# Side-chain edits in an antibody Fv modelled against a DUF4864 protein

## The starting design

The starting design was an antibody Fv of 222 residues, directed at a DUF4864 domain-containing protein. Residues are numbered sequentially along each chain shown, not by an antibody convention.

Target sequence: MLLACASGAPASPDPVPSPDLAPEAVVKIVVGALQQNDEPADDAGIATAFRFASPGNQAATGPLARFTAMIRGGYSDMLDFERATYGRMVFQGDEAAQRVTLVQANGRRSTYVFALSKQVGGERDGCWMTDAVVPVAPQDDGLIRT

Starting design: VH: EVQLVQSGAEVKKPGASVKVSCKASGYIILMKFIYWVRQAPGQGLEWIGEINPAFRDKNFNEKFKSRATLTVDTSTSTAYLELSSLRSEDTAVYYCARAGDGGYWGQGTLVTVSS VL: DIQMTQSPSSLSASVGDRVTITCKASQNIDNYLAWFQQKPGKAPKGLIYSATSLQSGVPSRFSGSGSGTDFTLTISSLQPEDFATYYCQQSNSFPFTFGQGTKVEIK

Predicted structure:
Amino acid sequence: MLLACASGAPASPDPVPSPDLAPEAVVKIVVGALQQNDEPADDAGIATAFRFASPGNQAATGPLARFTAMIRGGYSDMLDFERATYGRMVFQGDEAAQRVTLVQANGRRSTYVFALSKQVGGERDGCWMTDAVVPVAPQDDGLIRT
Amino acid sequence: EVQLVQSGAEVKKPGASVKVSCKASGYIILMKFIYWVRQAPGQGLEWIGEINPAFRDKNFNEKFKSRATLTVDTSTSTAYLELSSLRSEDTAVYYCARAGDGGYWGQGTLVTVSS
Amino acid sequence: DIQMTQSPSSLSASVGDRVTITCKASQNIDNYLAWFQQKPGKAPKGLIYSATSLQSGVPSRFSGSGSGTDFTLTISSLQPEDFATYYCQQSNSFPFTFGQGTKVEIK
């Protein structure tokens, strides 16, 4: 709304994990960052996705250079896609999951489940973070669901 | 109560192949990388490779890359290591483990290669 | 390949002793270092991941420290069940590699 014309020092575009972020917000941050992967710098979106990866996920998929190669090699449909559709977030205790369908410019669709957990203890206590992103079959042939 | 349960011991002749299974329970196998490690009798631990079950992409120790195959059957929640062209120095206990937090290992599968 | 060198190769200690085991990487591995415990005839058990993070269910007498190339596992007060072989492992670069192990024996 109000301060779009403020041109001083840019606001920080680099969200970080916070107990104030709901798991839906975390997924939207990660998906949105990957959609504009090279803004403001090459692979900045992938770096954001890694920052929101849970400590165990980071230990399995890091360092960032390795994580980057994994995303480009196996998750490339998540980069620079046209639009995203978000399913209902499902909770079980401190765990959550959400389907996300990505639509490419050519109309091709890819569906993923984001698995998240709320961290207990340590530096990221209370933060929802991504544990895994798992490809799944699209729901209801030819129909788009959230 | 995450568990990784491996198949039983195997005795093989040189030149044969072995396929070791690792059945996961207590979590969704697609969510975590599985890696494989072996331990020759009286020796330390040697990393063989890993698989990302979600996309079946793999990374290997170059020593094993030409002879090792890593697969996952998600319908049975089971990972597999197949090692071909066996030699006597392949005699070892083979372990599967969940990558990342490192807390969960299978019980091990002894593979003995002898003529 | 990144070489992981543990010191000492073995040690003898009494119940209640403070034990330290060091692990040195041949090049920088940031915090991509894990510690494992293995008892004879058993699978390894994870103790520490990411150099300092205690695995769930592991007693607080175990701690990890260090980053880069020099890492330490500490057992603040050795218990009878802690007599085992301990391994470090790096996961910074392929192939992932283990230290040669440190055997902790009862004195």

All structures and binding outcomes described here were computed, and none was measured.

The heavy chain lay across strand and helix surfaces of the target. In CDR-H1, L30 and M31 rested on target strand residues V134 and A132, while F33 met the helical T61 and M70. In CDR-H2, E50 formed a salt bridge with target R66, A54 lay against P135, and F55 against G74, Y75 and P135. From the light chain, Y32 covered the target loop at G62 and P63, Y49 met P55, and F94 leaned on R66.

A script chose the edits. Each mutant was built on the best design so far, called the template, and compared with it.

## Heavy-chain F55→L / light-chain S91→Y

One would expect the mutant carrying heavy-chain F55→L / light-chain S91→Y to bind far more weakly than the template. F55 had rested on target G74, Y75 and P135, while S91, in CDR-L3, had only grazed A59, G62, P63 and R66. The mutant could not be placed reliably on the target. A tyrosine may have crowded the space around the small serine, but this pair alone could not assign blame. Neither edit was kept.

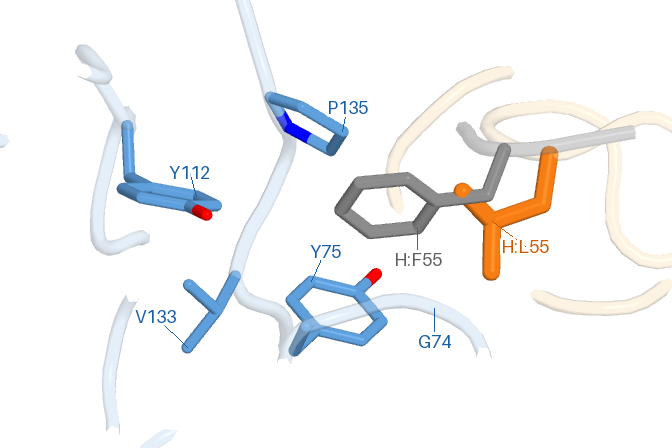
Heavy-chain F55→L near target G74, Y75 and P135, with the old side chain gray, the new one orange and target residues blue. In every panel, a dashed line is a polar contact in that particular model; the text counts only contacts that most of the models share.

## Light-chain S53→R

The model suggested that light-chain S53→R left affinity higher than before. The CDR-L2 serine had made no consistent contact, whereas the arginine lay against target P55, which light-chain Y49 also touched. No salt bridge appeared, so the benefit probably came from the long side chain reaching the proline ring. This mutant became the template.

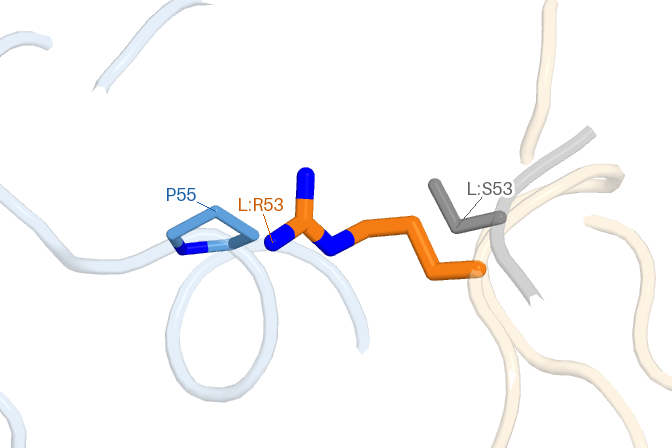
Light-chain S53→R beside target P55.

## Heavy-chain A99→R

Heavy-chain A99→R was likely to be highly detrimental to binding. The CDR-H3 alanine had just brushed target A60, and with arginine no dependable complex emerged. A long, cationic side chain may have found no room here, or been repelled by nearby target R66. The edit was discarded.

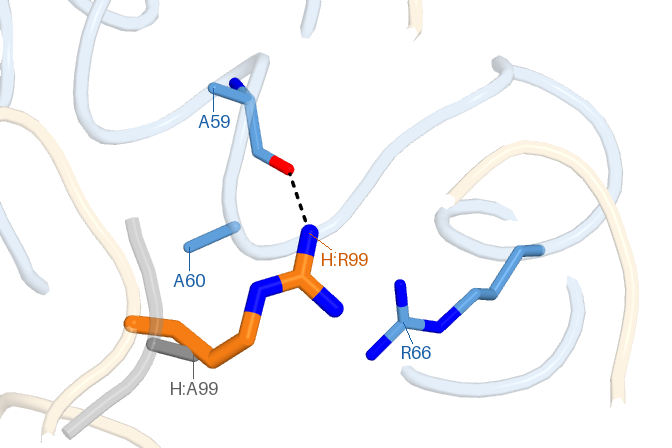
Heavy-chain A99→R with target A59, A60 and R66.

## Light-chain Y49→S

With light-chain Y49→S, affinity was predicted to fall sharply. This framework tyrosine had lain against target P55, and the serine mutant had no well-defined binding mode. Aromatic rings pair well with proline, and serine was presumably too small to replace that surface. Y49 was retained.

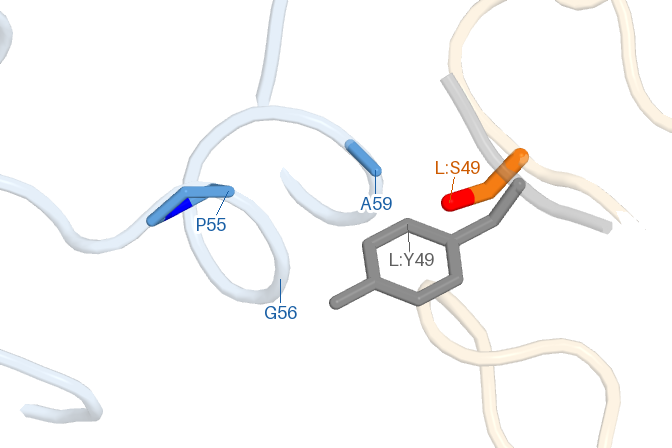
Light-chain Y49→S with target P55, G56 and A59.

## Heavy-chain F33→Y

One would expect the heavy-chain F33→Y mutant to bind much more weakly than the template. Phenylalanine had touched both target T61 and M70, but tyrosine kept only M70. The added hydroxyl may have been hard to accommodate in a close-fitting site, although the contact change alone hardly explained so large a drop. The template was unchanged.

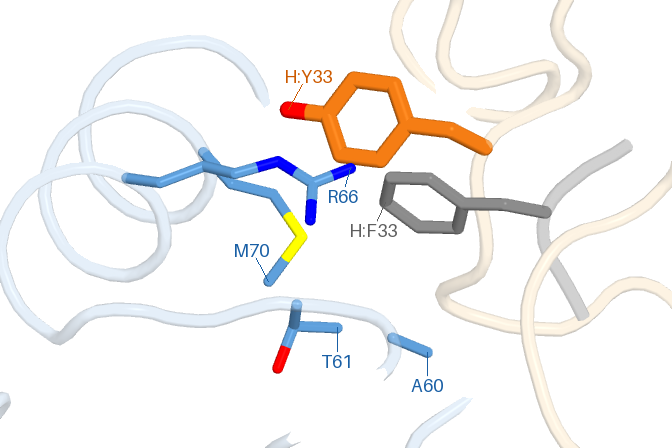
Heavy-chain F33→Y among target A60, T61, R66 and M70.

## Heavy-chain N52→E / G100→W

The model suggested that heavy-chain N52→E / G100→W left affinity far lower than before. N52, in CDR-H2, had made glancing contact with target M70 and Y75, and G100, in CDR-H3, with G56 and A60. The mutant's position on the target was uncertain. Either a charge beside nonpolar side chains or a bulky ring against the helix could have been responsible. Both edits were dropped.

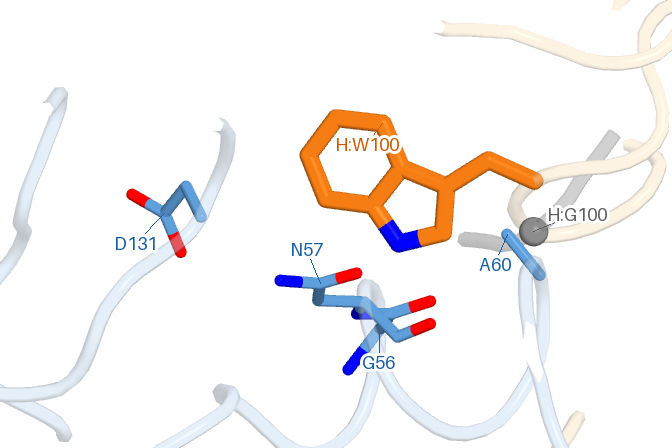
Heavy-chain G100→W with target G56, N57, A60 and D131.

## Heavy-chain N52→G

Heavy-chain N52→G was likely to be detrimental to binding. The asparagine's faint contacts with target M70 and Y75 disappeared, and heavy-chain F55 also lost its hold on G74, Y75 and P135. A new hydrogen bond from heavy-chain R56 to the backbone of target G74 evidently did not compensate. The asparagine may therefore have helped shape CDR-H2, and it stayed in the template.

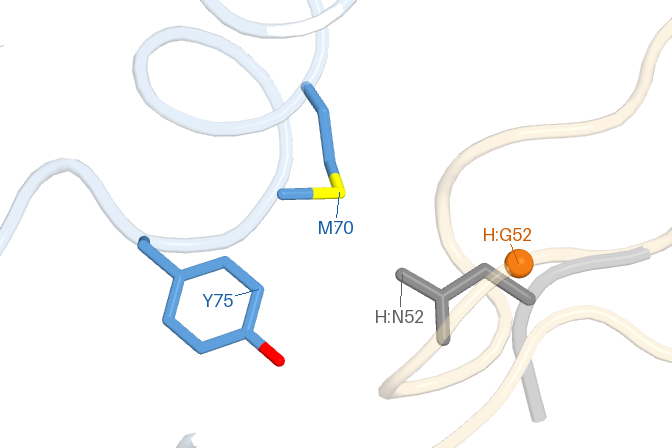
Heavy-chain N52→G near target M70 and Y75.

## Light-chain S50→R

After light-chain S50→R, affinity was expected to decrease steeply. The CDR-L2 serine had skimmed target P55 and A59, and the arginine mutant yielded no trustworthy complex. Unlike position 53, this position already lay close to the helix and perhaps lacked room for a long side chain. The edit was not kept.

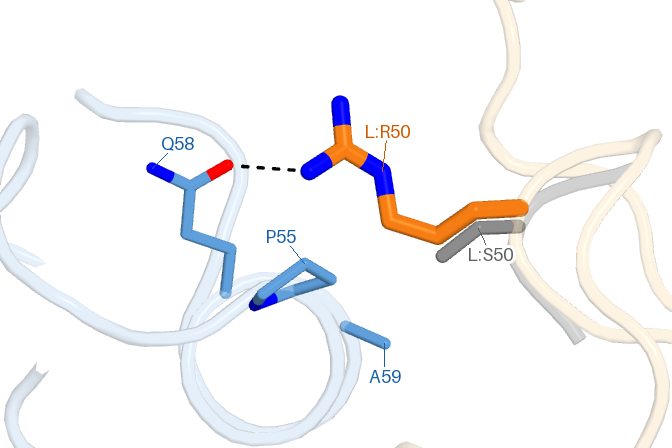
Light-chain S50→R with target P55, Q58 and A59.

## Heavy-chain E50→G

One would expect the heavy-chain E50→G mutant to bind far less tightly than the template. The edit removed the carboxylate that had paired with target R66, and the Fv no longer had a clear placement. This suggested that the salt bridge anchored the complex, though glycine could also have loosened the local structure. E50 was retained.

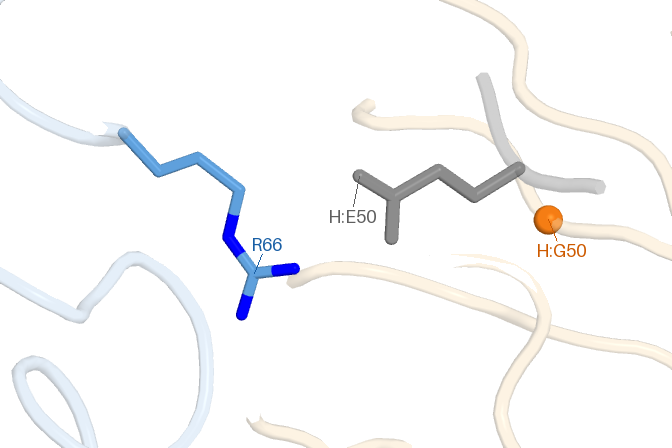
Heavy-chain E50→G opposite target R66.

## Heavy-chain A99→S

The model suggested that heavy-chain A99→S left affinity about where it was. Serine brushed target A60 just as alanine had. Taken with the arginine mutant, this implied that the site accepted a small side chain, even a polar one, but not a long, charged one. The template kept its alanine.

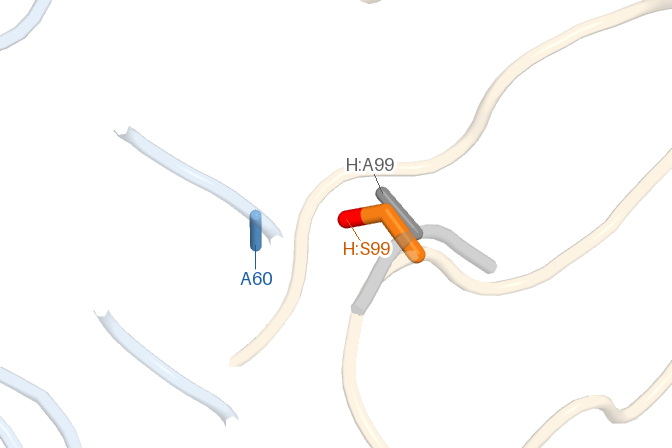
Heavy-chain A99→S beside target A60.

## Light-chain Y49→R

Light-chain Y49→R was likely to be severely detrimental to binding. The tyrosine ring on target P55 was again removed, and again no reliable complex resulted. Since neither a short nor a long polar residue could stand in, the flat aromatic face was probably what mattered. The edit was discarded.

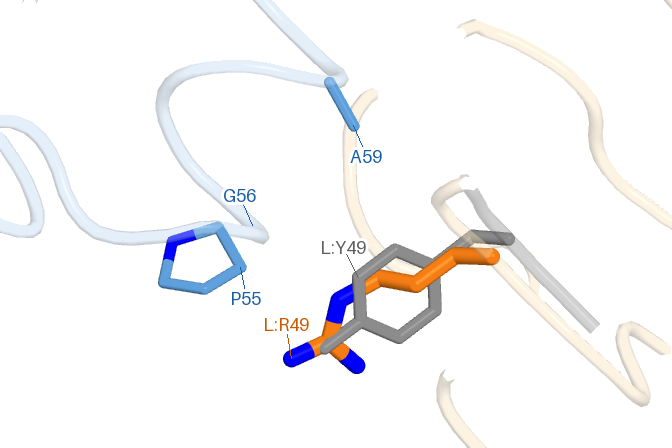
Light-chain Y49→R with target P55, G56 and A59.

## Heavy-chain L30→M / light-chain N92→F

With heavy-chain L30→M / light-chain N92→F, affinity was predicted to increase. Methionine kept the contact that leucine had made with target V134. In CDR-L3, the asparagine had scarcely reached target P63, whereas phenylalanine settled against it. A further aromatic–proline pairing was a plausible source of the gain, but neither edit was tested separately. Both entered the template.

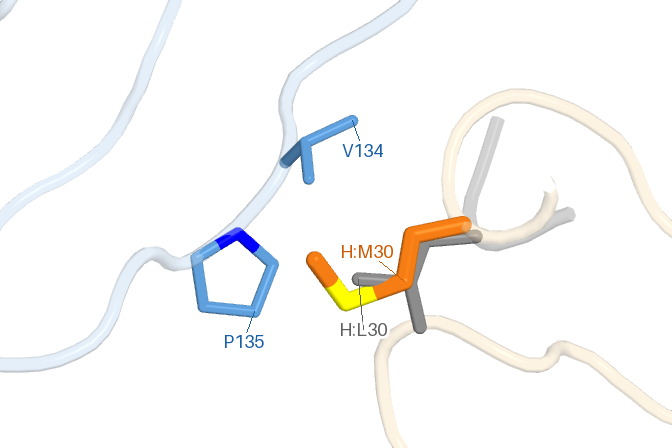
Heavy-chain L30→M with target V134 and P135.

## Heavy-chain F55→L

One would expect the heavy-chain F55→L mutant to bind more tightly than the template. In this template F55 had touched target G74 and P135, and leucine kept both while also reaching Y75. Meanwhile, heavy-chain F33 shifted from target M70 to T61. The smaller, branched side chain may have fitted better between helix and strand. The result pointed to light-chain S91→Y as the problem in the first mutant, although the template had changed since then. L55 was carried forward.

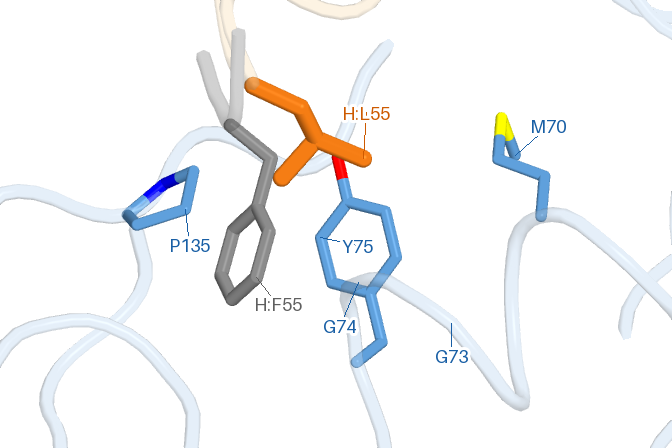
Heavy-chain F55→L among target M70, G74, Y75 and P135.

## Light-chain F94→W

With light-chain F94→W, affinity was expected to stay roughly level. Both rings lay against target R66, and the larger one found no new partner. Either aromatic residue seemed adequate beside the arginine, and the template kept F94.

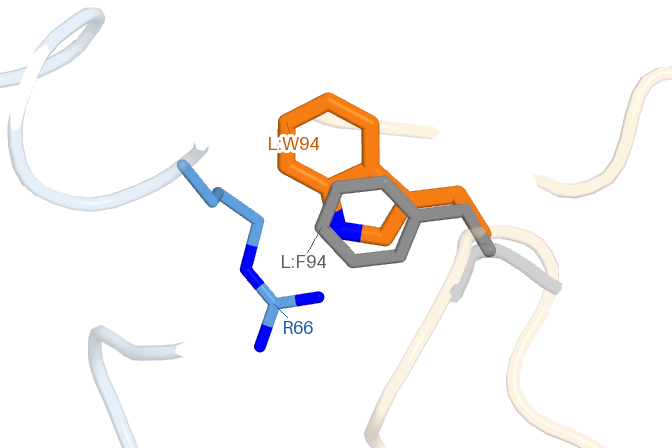
Light-chain F94→W beside target R66.

## The resulting design

The best design carried heavy-chain L30→M / F55→L and light-chain S53→R / N92→F. It was predicted to bind far better than the starting design, with a confidently modelled interface.

Final design: VH: EVQLVQSGAEVKKPGASVKVSCKASGYIIMMKFIYWVRQAPGQGLEWIGEINPALRDKNFNEKFKSRATLTVDTSTSTAYLELSSLRSEDTAVYYCARAGDGGYWGQGTLVTVSS VL: DIQMTQSPSSLSASVGDRVTITCKASQNIDNYLAWFQQKPGKAPKGLIYSATRLQSGVPSRFSGSGSGTDFTLTISSLQPEDFATYYCQQSFSFPFTFGQGTKVEIK

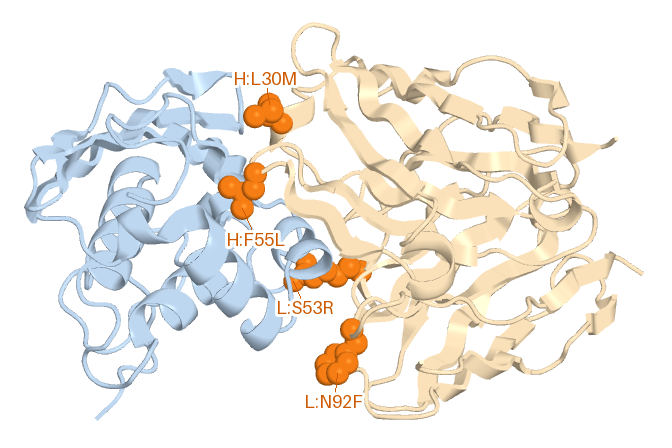
The whole final complex, with the target pale blue, the binder pale orange and side chains that differ from the start as orange spheres.

## What the target asks of a binder

The predictions favored a largely nonpolar interface around a charge pair. Target R66 called for an acidic partner at heavy-chain 50, with phenylalanine or tryptophan alongside at light-chain 94. Target P55 was best served by tyrosine at light-chain 49 and the reach of arginine at light-chain 53. Target P63 was covered by light-chain Y32 and F92, the latter supported only by a paired edit.

On the heavy chain, the predictions preferred phenylalanine to tyrosine at 33 and, in the late template, leucine to phenylalanine at 55, against target G74, Y75 and P135. Heavy-chain M30, M31 and A54 supplied nonpolar cover for the target strands at A115, A132 and V134.

The models argued against removing heavy-chain E50, heavy-chain N52 or light-chain Y49, and against arginine at heavy-chain 99 or light-chain 50, where small residues sufficed. Bulky rings at heavy-chain 100 and light-chain 91 were also suspect, though seen only in pairs. A faint contact was therefore no guarantee of spare room: the predicted gains came with side chains that met a proline or refitted an existing nonpolar contact.